Interviewer: What is the target?

Designer: A phosphagen kinase C-terminal domain-containing protein from Lactobacillaceae, possibly just one domain of it. The site is largely helical, mixing hydrophobic, polar and charged side chains.

Interviewer: The target sequence is: MVELDNNLSKLAEEIIEYEKKKHLADNDVAFGSQVSVERVHNIKAMTATPTDEEVRALRRFMKNA

The starting nanobody, numbered sequentially along its chain, is: QVQLQESGGGLVQAGGSLRLSCAASGNETEPAHMGWYRQAPGKERELVASIADPQRNVYADSVKGRFTISRDNAKNTVYLQMNSLKPEDTAVYYCAAIYFGFAERTKVERWYGFYWGQGTQVTVSS

How are mutants compared?

Designer: Effects on binding are inferred from computed models of the complex and their interfaces, with nothing measured. Each mutant is compared with the template, the best design so far.

Interviewer: Take Arg56 to Asn in CDR2, with Phe114 to Tyr in CDR3.

Designer: The calculation strongly disfavors the pair. In the template, Arg56 hydrogen-bonds to target Asn27 and forms a salt bridge with Asp28, while Phe114 rests against target Phe31. The mutant has no reliable placement. Losing the charge or adding the hydroxyl could be responsible.

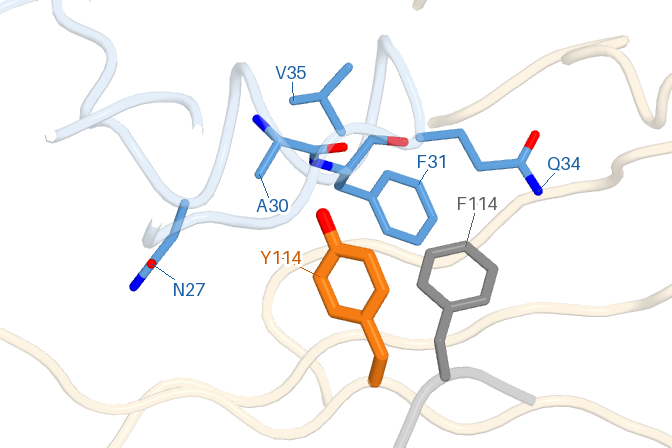
Phe114 to Tyr near target Asn27, Phe31 and Gln34, with the old side chain gray, the new one orange and target residues blue. Dashes in these pictures mark polar contacts in a single prediction; the text goes by what most predictions agree on, which may be fewer bonds.

Interviewer: What about Lys107 to Tyr in CDR3?

Designer: Computed binding is essentially unchanged, and the template stays. Neither side chain touches the target consistently, which probably explains the indifference.

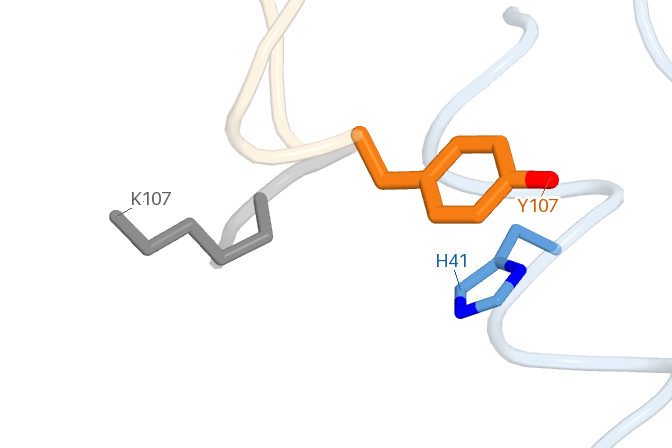
Lys107 to Tyr, with target His41.

Interviewer: And Ile98 to Lys with Arg110 to Phe, both in CDR3?

Designer: That mutant ranks worse. Lys98 still meets target Phe31, but brings a charge where isoleucine offered a greasy surface. Arg110 grazed target Val37 and Glu38, whereas Phe110 finds no stable partner. Hydrogen bonds from binder Arg45 to target Arg60 and binder Arg56 to target Asn27 also disappear.

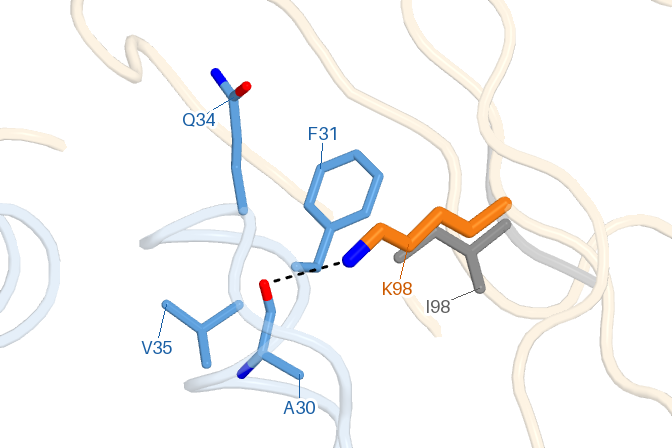
Ile98 to Lys, with target Ala30, Phe31 and Gln34.

Interviewer: How do Ser50 to Ala in CDR2 and Phe100 to Trp in CDR3 fare?

Designer: Computed binding drops sharply. Ser50 sat against target Phe31, and Phe100 against target Asn27 and Val37. No dependable complex emerges, so the lost hydroxyl and the larger ring both remain suspects.

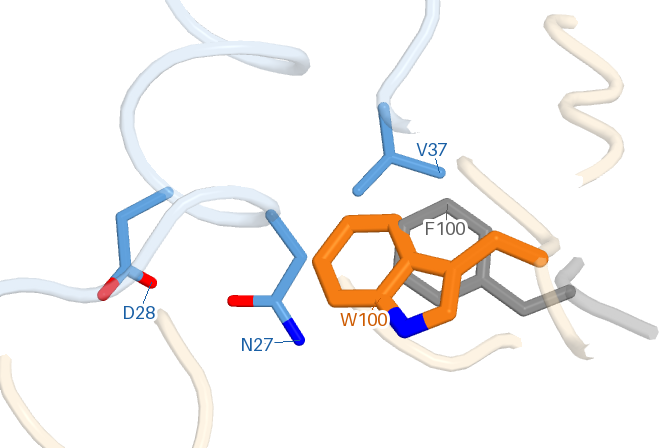
Phe100 to Trp, overlaid on the template's pose, with target Asn27, Asp28 and Val37.

Interviewer: What does Ala32 to Asp do in CDR1?

Designer: It is predicted to strengthen binding, and this mutant becomes the template. Alanine had no lasting contact, but aspartate hydrogen-bonds to target Asn27. A carboxylate is a good acceptor for an amide's hydrogens, which plausibly accounts for the gain.

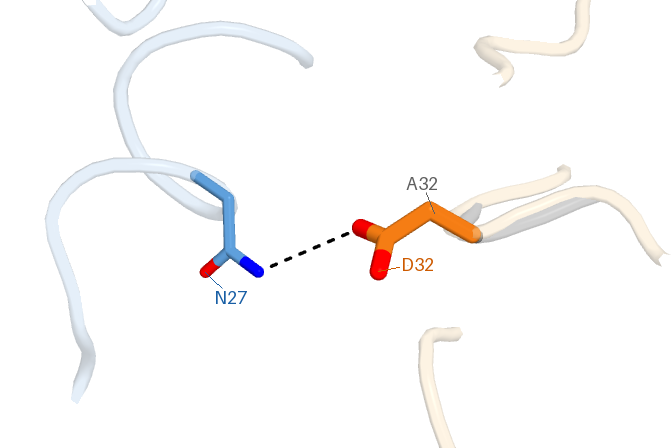
Ala32 to Asp, with target Asn27.

Interviewer: Consider Gly35 to Lys in CDR1 and Val58 to Ser in CDR2.

Designer: They rank far worse, with no trustworthy binding arrangement. Gly35 lay at the edge of target Phe31, and Val58 covered target Leu24 and Phe61. Lysine may crowd the first spot, and serine may be too small and polar for the second.

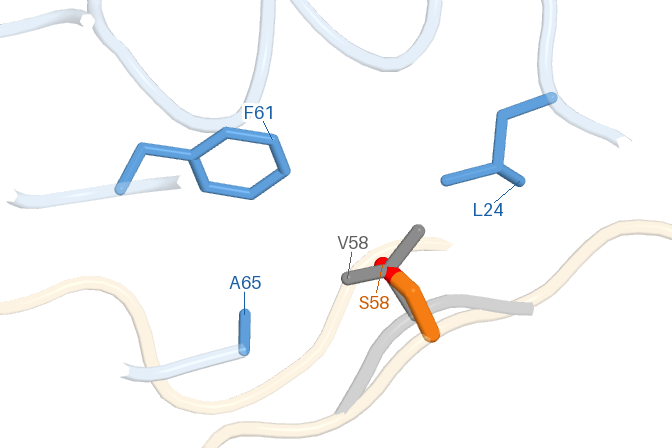
Val58 to Ser, overlaid on the template's pose, with target Leu24, Phe61 and Ala65.

Interviewer: And Val58 to Leu with Phe100 to Asn?

Designer: This pair is expected to reduce affinity. Leucine keeps valine's contacts with target Leu24 and Phe61. Asn100 only brushes target Asn27 and gives up the ring's contact with Val37, though either substitution could carry the cost.

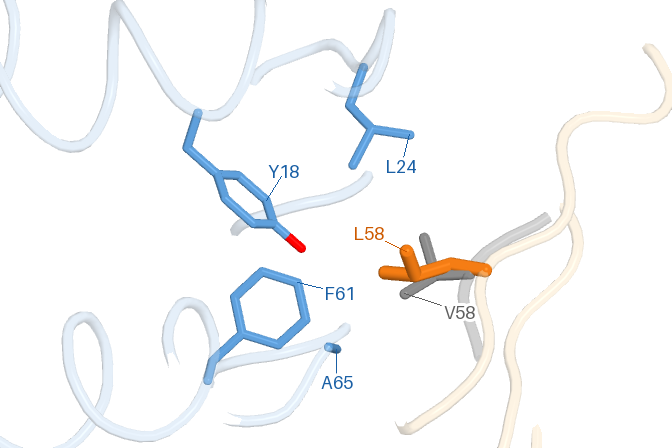
Val58 to Leu, with target Tyr18, Leu24 and Phe61.

Interviewer: What happens with Met34 to Leu in CDR1 and Phe114 to Val?

Designer: Computed binding falls a long way. The nanobody docks differently: Leu34 loses methionine's faint contact with target Phe31, and Val114 lies against target Glu13 and Met46, its backbone hydrogen-bonding to Glu13. Removing the ring beside Phe31 may undermine the original arrangement, but it is not the only change.

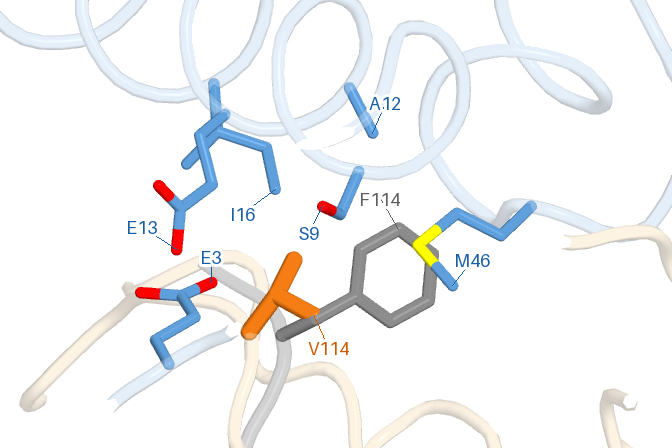
Phe114 to Val, with the template overlaid on the mutant's pose, near target Glu13, Ile16 and Met46.

Interviewer: How about His33 to Ile in CDR1, with Phe100 to Pro?

Designer: The calculation favors this mutant, which becomes the template. Ile33 keeps histidine's contacts with target Asn27, Asp28 and Phe31, minus the hydrogen bond to Asp28. Pro100 makes no persistent contact. Binder Asp32 and Arg45 also lose their hydrogen bonds to the target, and binder Asp61 leaves target Ala65.

The contacts therefore don't explain the gain. Isoleucine may suit Phe31 better, or proline may stiffen CDR3.

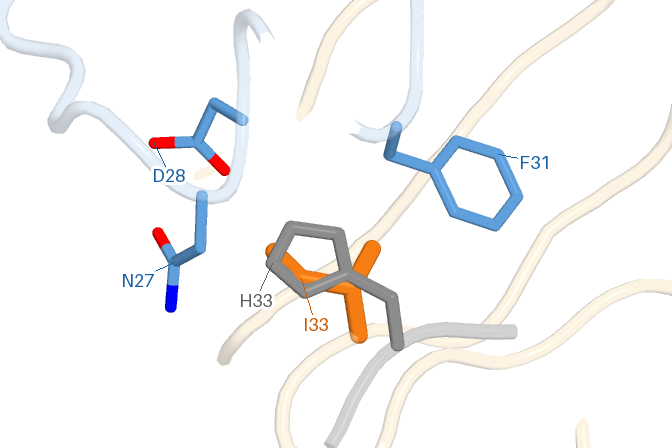
His33 to Ile, with target Asn27, Asp28 and Phe31.

Interviewer: What of Val108 to Tyr and Tyr112 to Phe in CDR3?

Designer: Together they are predicted to weaken binding greatly. In this template Tyr112 leans on target Val37, a contact Phe112 lacks, while neither residue at 108 engages the target steadily. The nanobody shifts, and its framework Leu47 loses target Gly32. An altered loop shape is one possible cause.

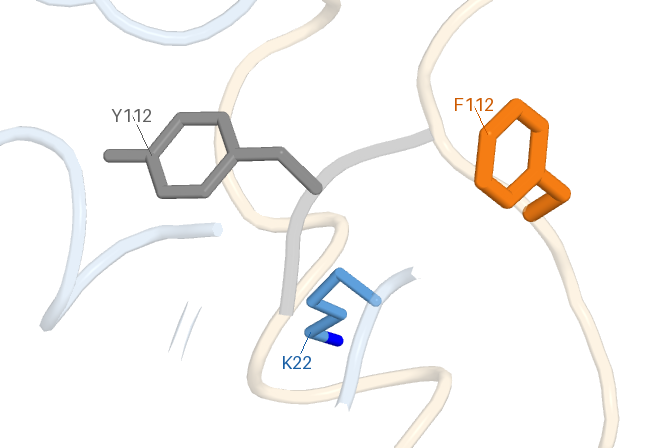
Tyr112 to Phe, with the template overlaid on the mutant's pose, near target Lys22.

Interviewer: And Phe114 to Ile alone?

Designer: It ranks far worse. Phe114 lies against target Phe31 and Gln34, and with isoleucine no convincing complex forms. Hydrophobicity alone seems insufficient, so the flat aromatic shape probably matters.

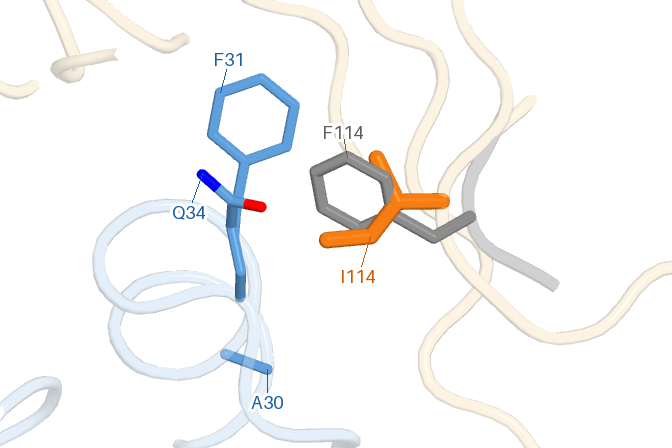
Phe114 to Ile, overlaid on the template's pose, with target Ala30, Phe31 and Gln34.

Interviewer: What about Phe114 to Glu?

Designer: Computed binding goes down steeply, again without a reliable placement. A carboxylate is a poor stand-in for a ring against target Phe31. The earlier mutants carrying tyrosine or valine here also fit a need for phenylalanine, though each had a second substitution.

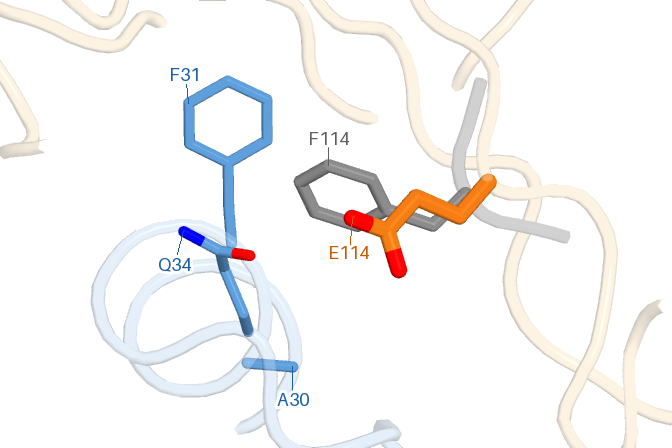
Phe114 to Glu, overlaid on the template's pose, with target Ala30, Phe31 and Gln34.

Interviewer: How does Ile33 to Tyr compare?

Designer: It is strongly disfavored by the calculation. Isoleucine nestles among target Asn27, Asp28 and Phe31, whereas the tyrosine mutant cannot be placed with confidence. Since histidine also fitted here, tyrosine may simply be too large.

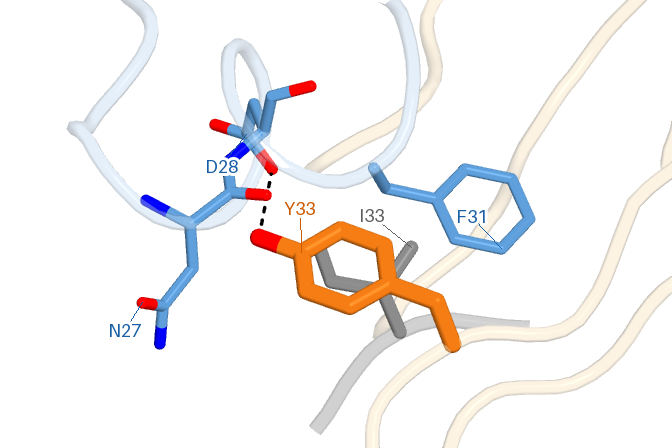
Ile33 to Tyr, with target Asn27, Asp28 and Phe31.

Interviewer: And Asp32 to Asn?

Designer: It ranks about the same, so the template keeps aspartate. Both side chains only skim target Asn27, suggesting that the negative charge is dispensable in this template.

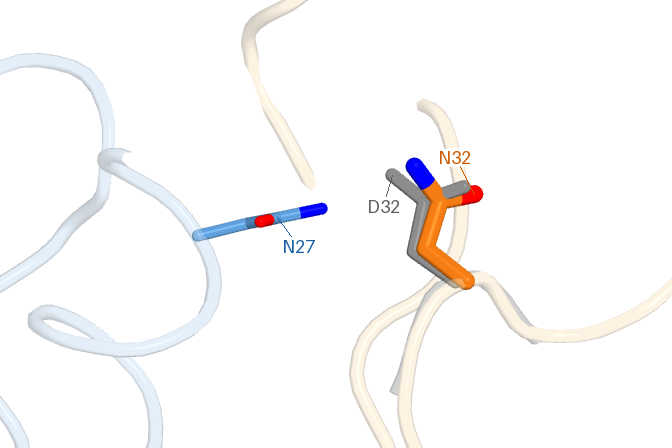
Asp32 to Asn, with target Asn27.

Interviewer: What about Asp32 to Glu?

Designer: A large loss of affinity is expected, and no dependable complex appears. Aspartate's light touch on target Asn27 hardly explains that. Alanine, aspartate and asparagine are all shorter, so glutamate's extra length may disturb the loop or the fit.

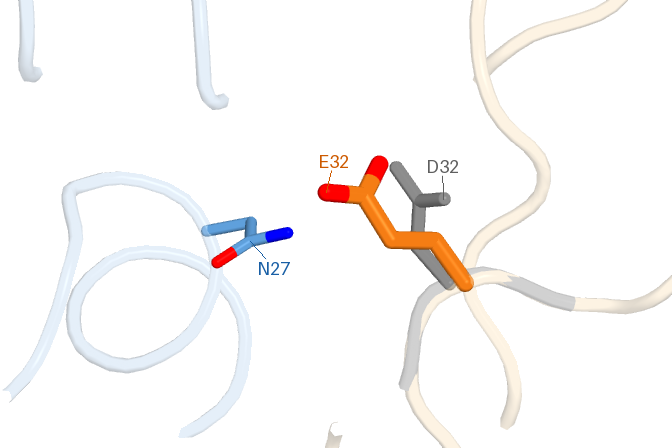
Asp32 to Glu, overlaid on the template's pose, with target Asn27.

Interviewer: What if Lys107 to Tyr accompanies Tyr112 to Phe?

Designer: Computed binding holds level, and the template stays. Position 107 remains without a steady partner, and Phe112 gives up the contact with target Val37 at no apparent cost. That points toward Val108 to Tyr as the trouble in the earlier pair, although it is never tested alone.

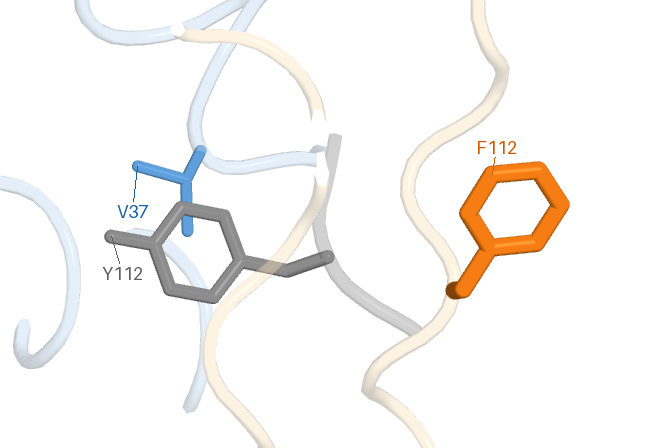
Tyr112 to Phe, with target Val37.

Interviewer: Take Met34 to Glu with Arg56 to Asn.

Designer: The mutant ranks far worse and binds in another orientation in the model. Glu34, like methionine, just grazes target Phe31. Asn56 trades arginine's bonds with target Asn27 and Asp28 for hydrogen bonds and packing with Gln34. The missing salt bridge is a likely cause, but the new charge at 34 could contribute.

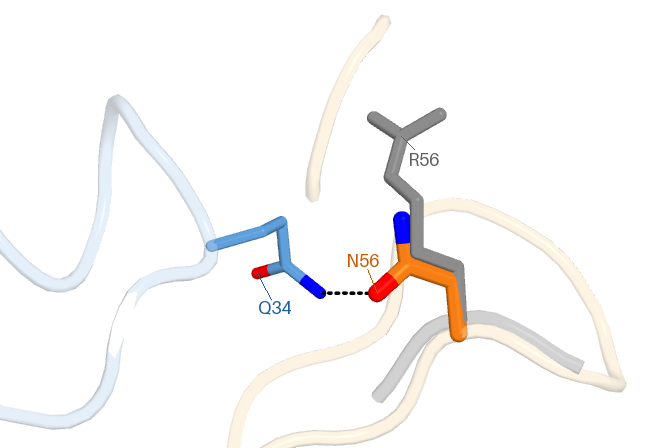
Arg56 to Asn, with the template overlaid on the mutant's pose, near target Gln34.

Interviewer: And Arg56 to Ser by itself?

Designer: It is predicted to weaken binding severely. The nanobody again docks differently, with Ser56 hydrogen-bonding to target Gln34 in place of Asn27 and Asp28. This isolates position 56 and agrees with both asparagine mutants: short, neutral side chains apparently cannot replace arginine's reach and charge.

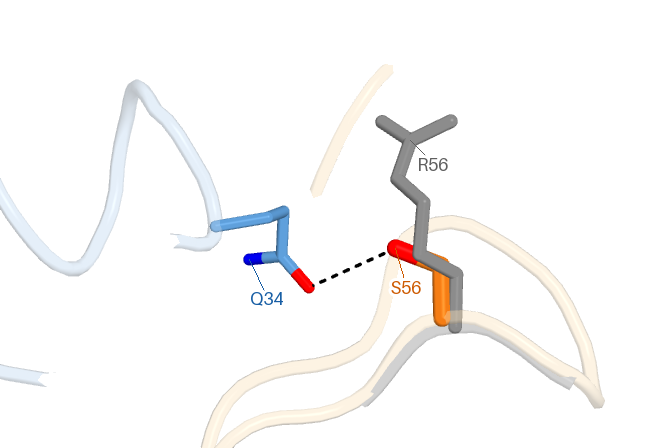
Arg56 to Ser, with the template overlaid on the mutant's pose, near target Gln34.

Interviewer: Which design is best overall?

Designer: The one carrying Ala32 to Asp, His33 to Ile and Phe100 to Pro. It ranks far better than the start, with a confidently predicted interface. Its sequence is: QVQLQESGGGLVQAGGSLRLSCAASGNETEPDIMGWYRQAPGKERELVASIADPQRNVYADSVKGRFTISRDNAKNTVYLQMNSLKPEDTAVYYCAAIYPGFAERTKVERWYGFYWGQGTQVTVSS

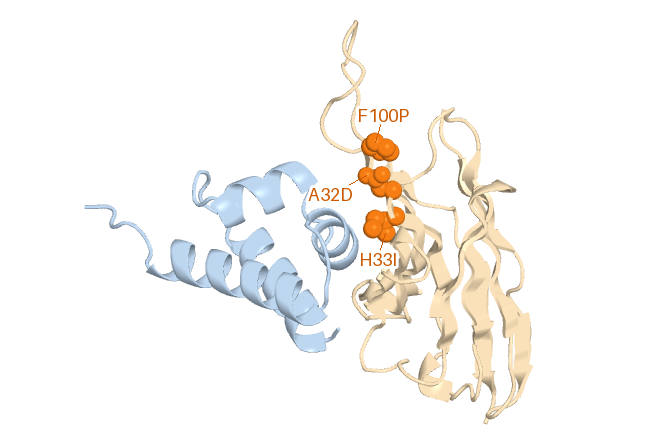
The whole final complex, with the target pale blue, the binder pale orange and side chains that differ from the start as orange spheres.

Interviewer: What does this target want from a binder?

Designer: The predictions favor a snug, mostly hydrophobic cradle for target Phe31, formed by binder Ile33, Tyr37, Leu47, Ser50, Ala96, Ile98 and Phe114. They most clearly favor phenylalanine at 114 and arginine at 56, the latter bonding to target Asn27 and Asp28. They also prefer a medium-sized side chain at 33 and a short polar one at 32, with proline at 100 favored in combination with Ile33.

Around that core, binder Val58 covers target Leu24 and Phe61. In the framework, Tyr37 hydrogen-bonds to the target backbone, Glu44 pairs with target Arg60, and Asp61 makes a backbone bond to target Asn64, though these go untested. Binder positions 107 and 112 appear tolerant.

The calculations argue against replacing Phe114, putting a short neutral residue at 56, or using tyrosine at 33 or glutamate at 32. Less certainly, since the evidence comes from pairs, they discourage new charges beside target Phe31, serine at 58 and tyrosine at 108.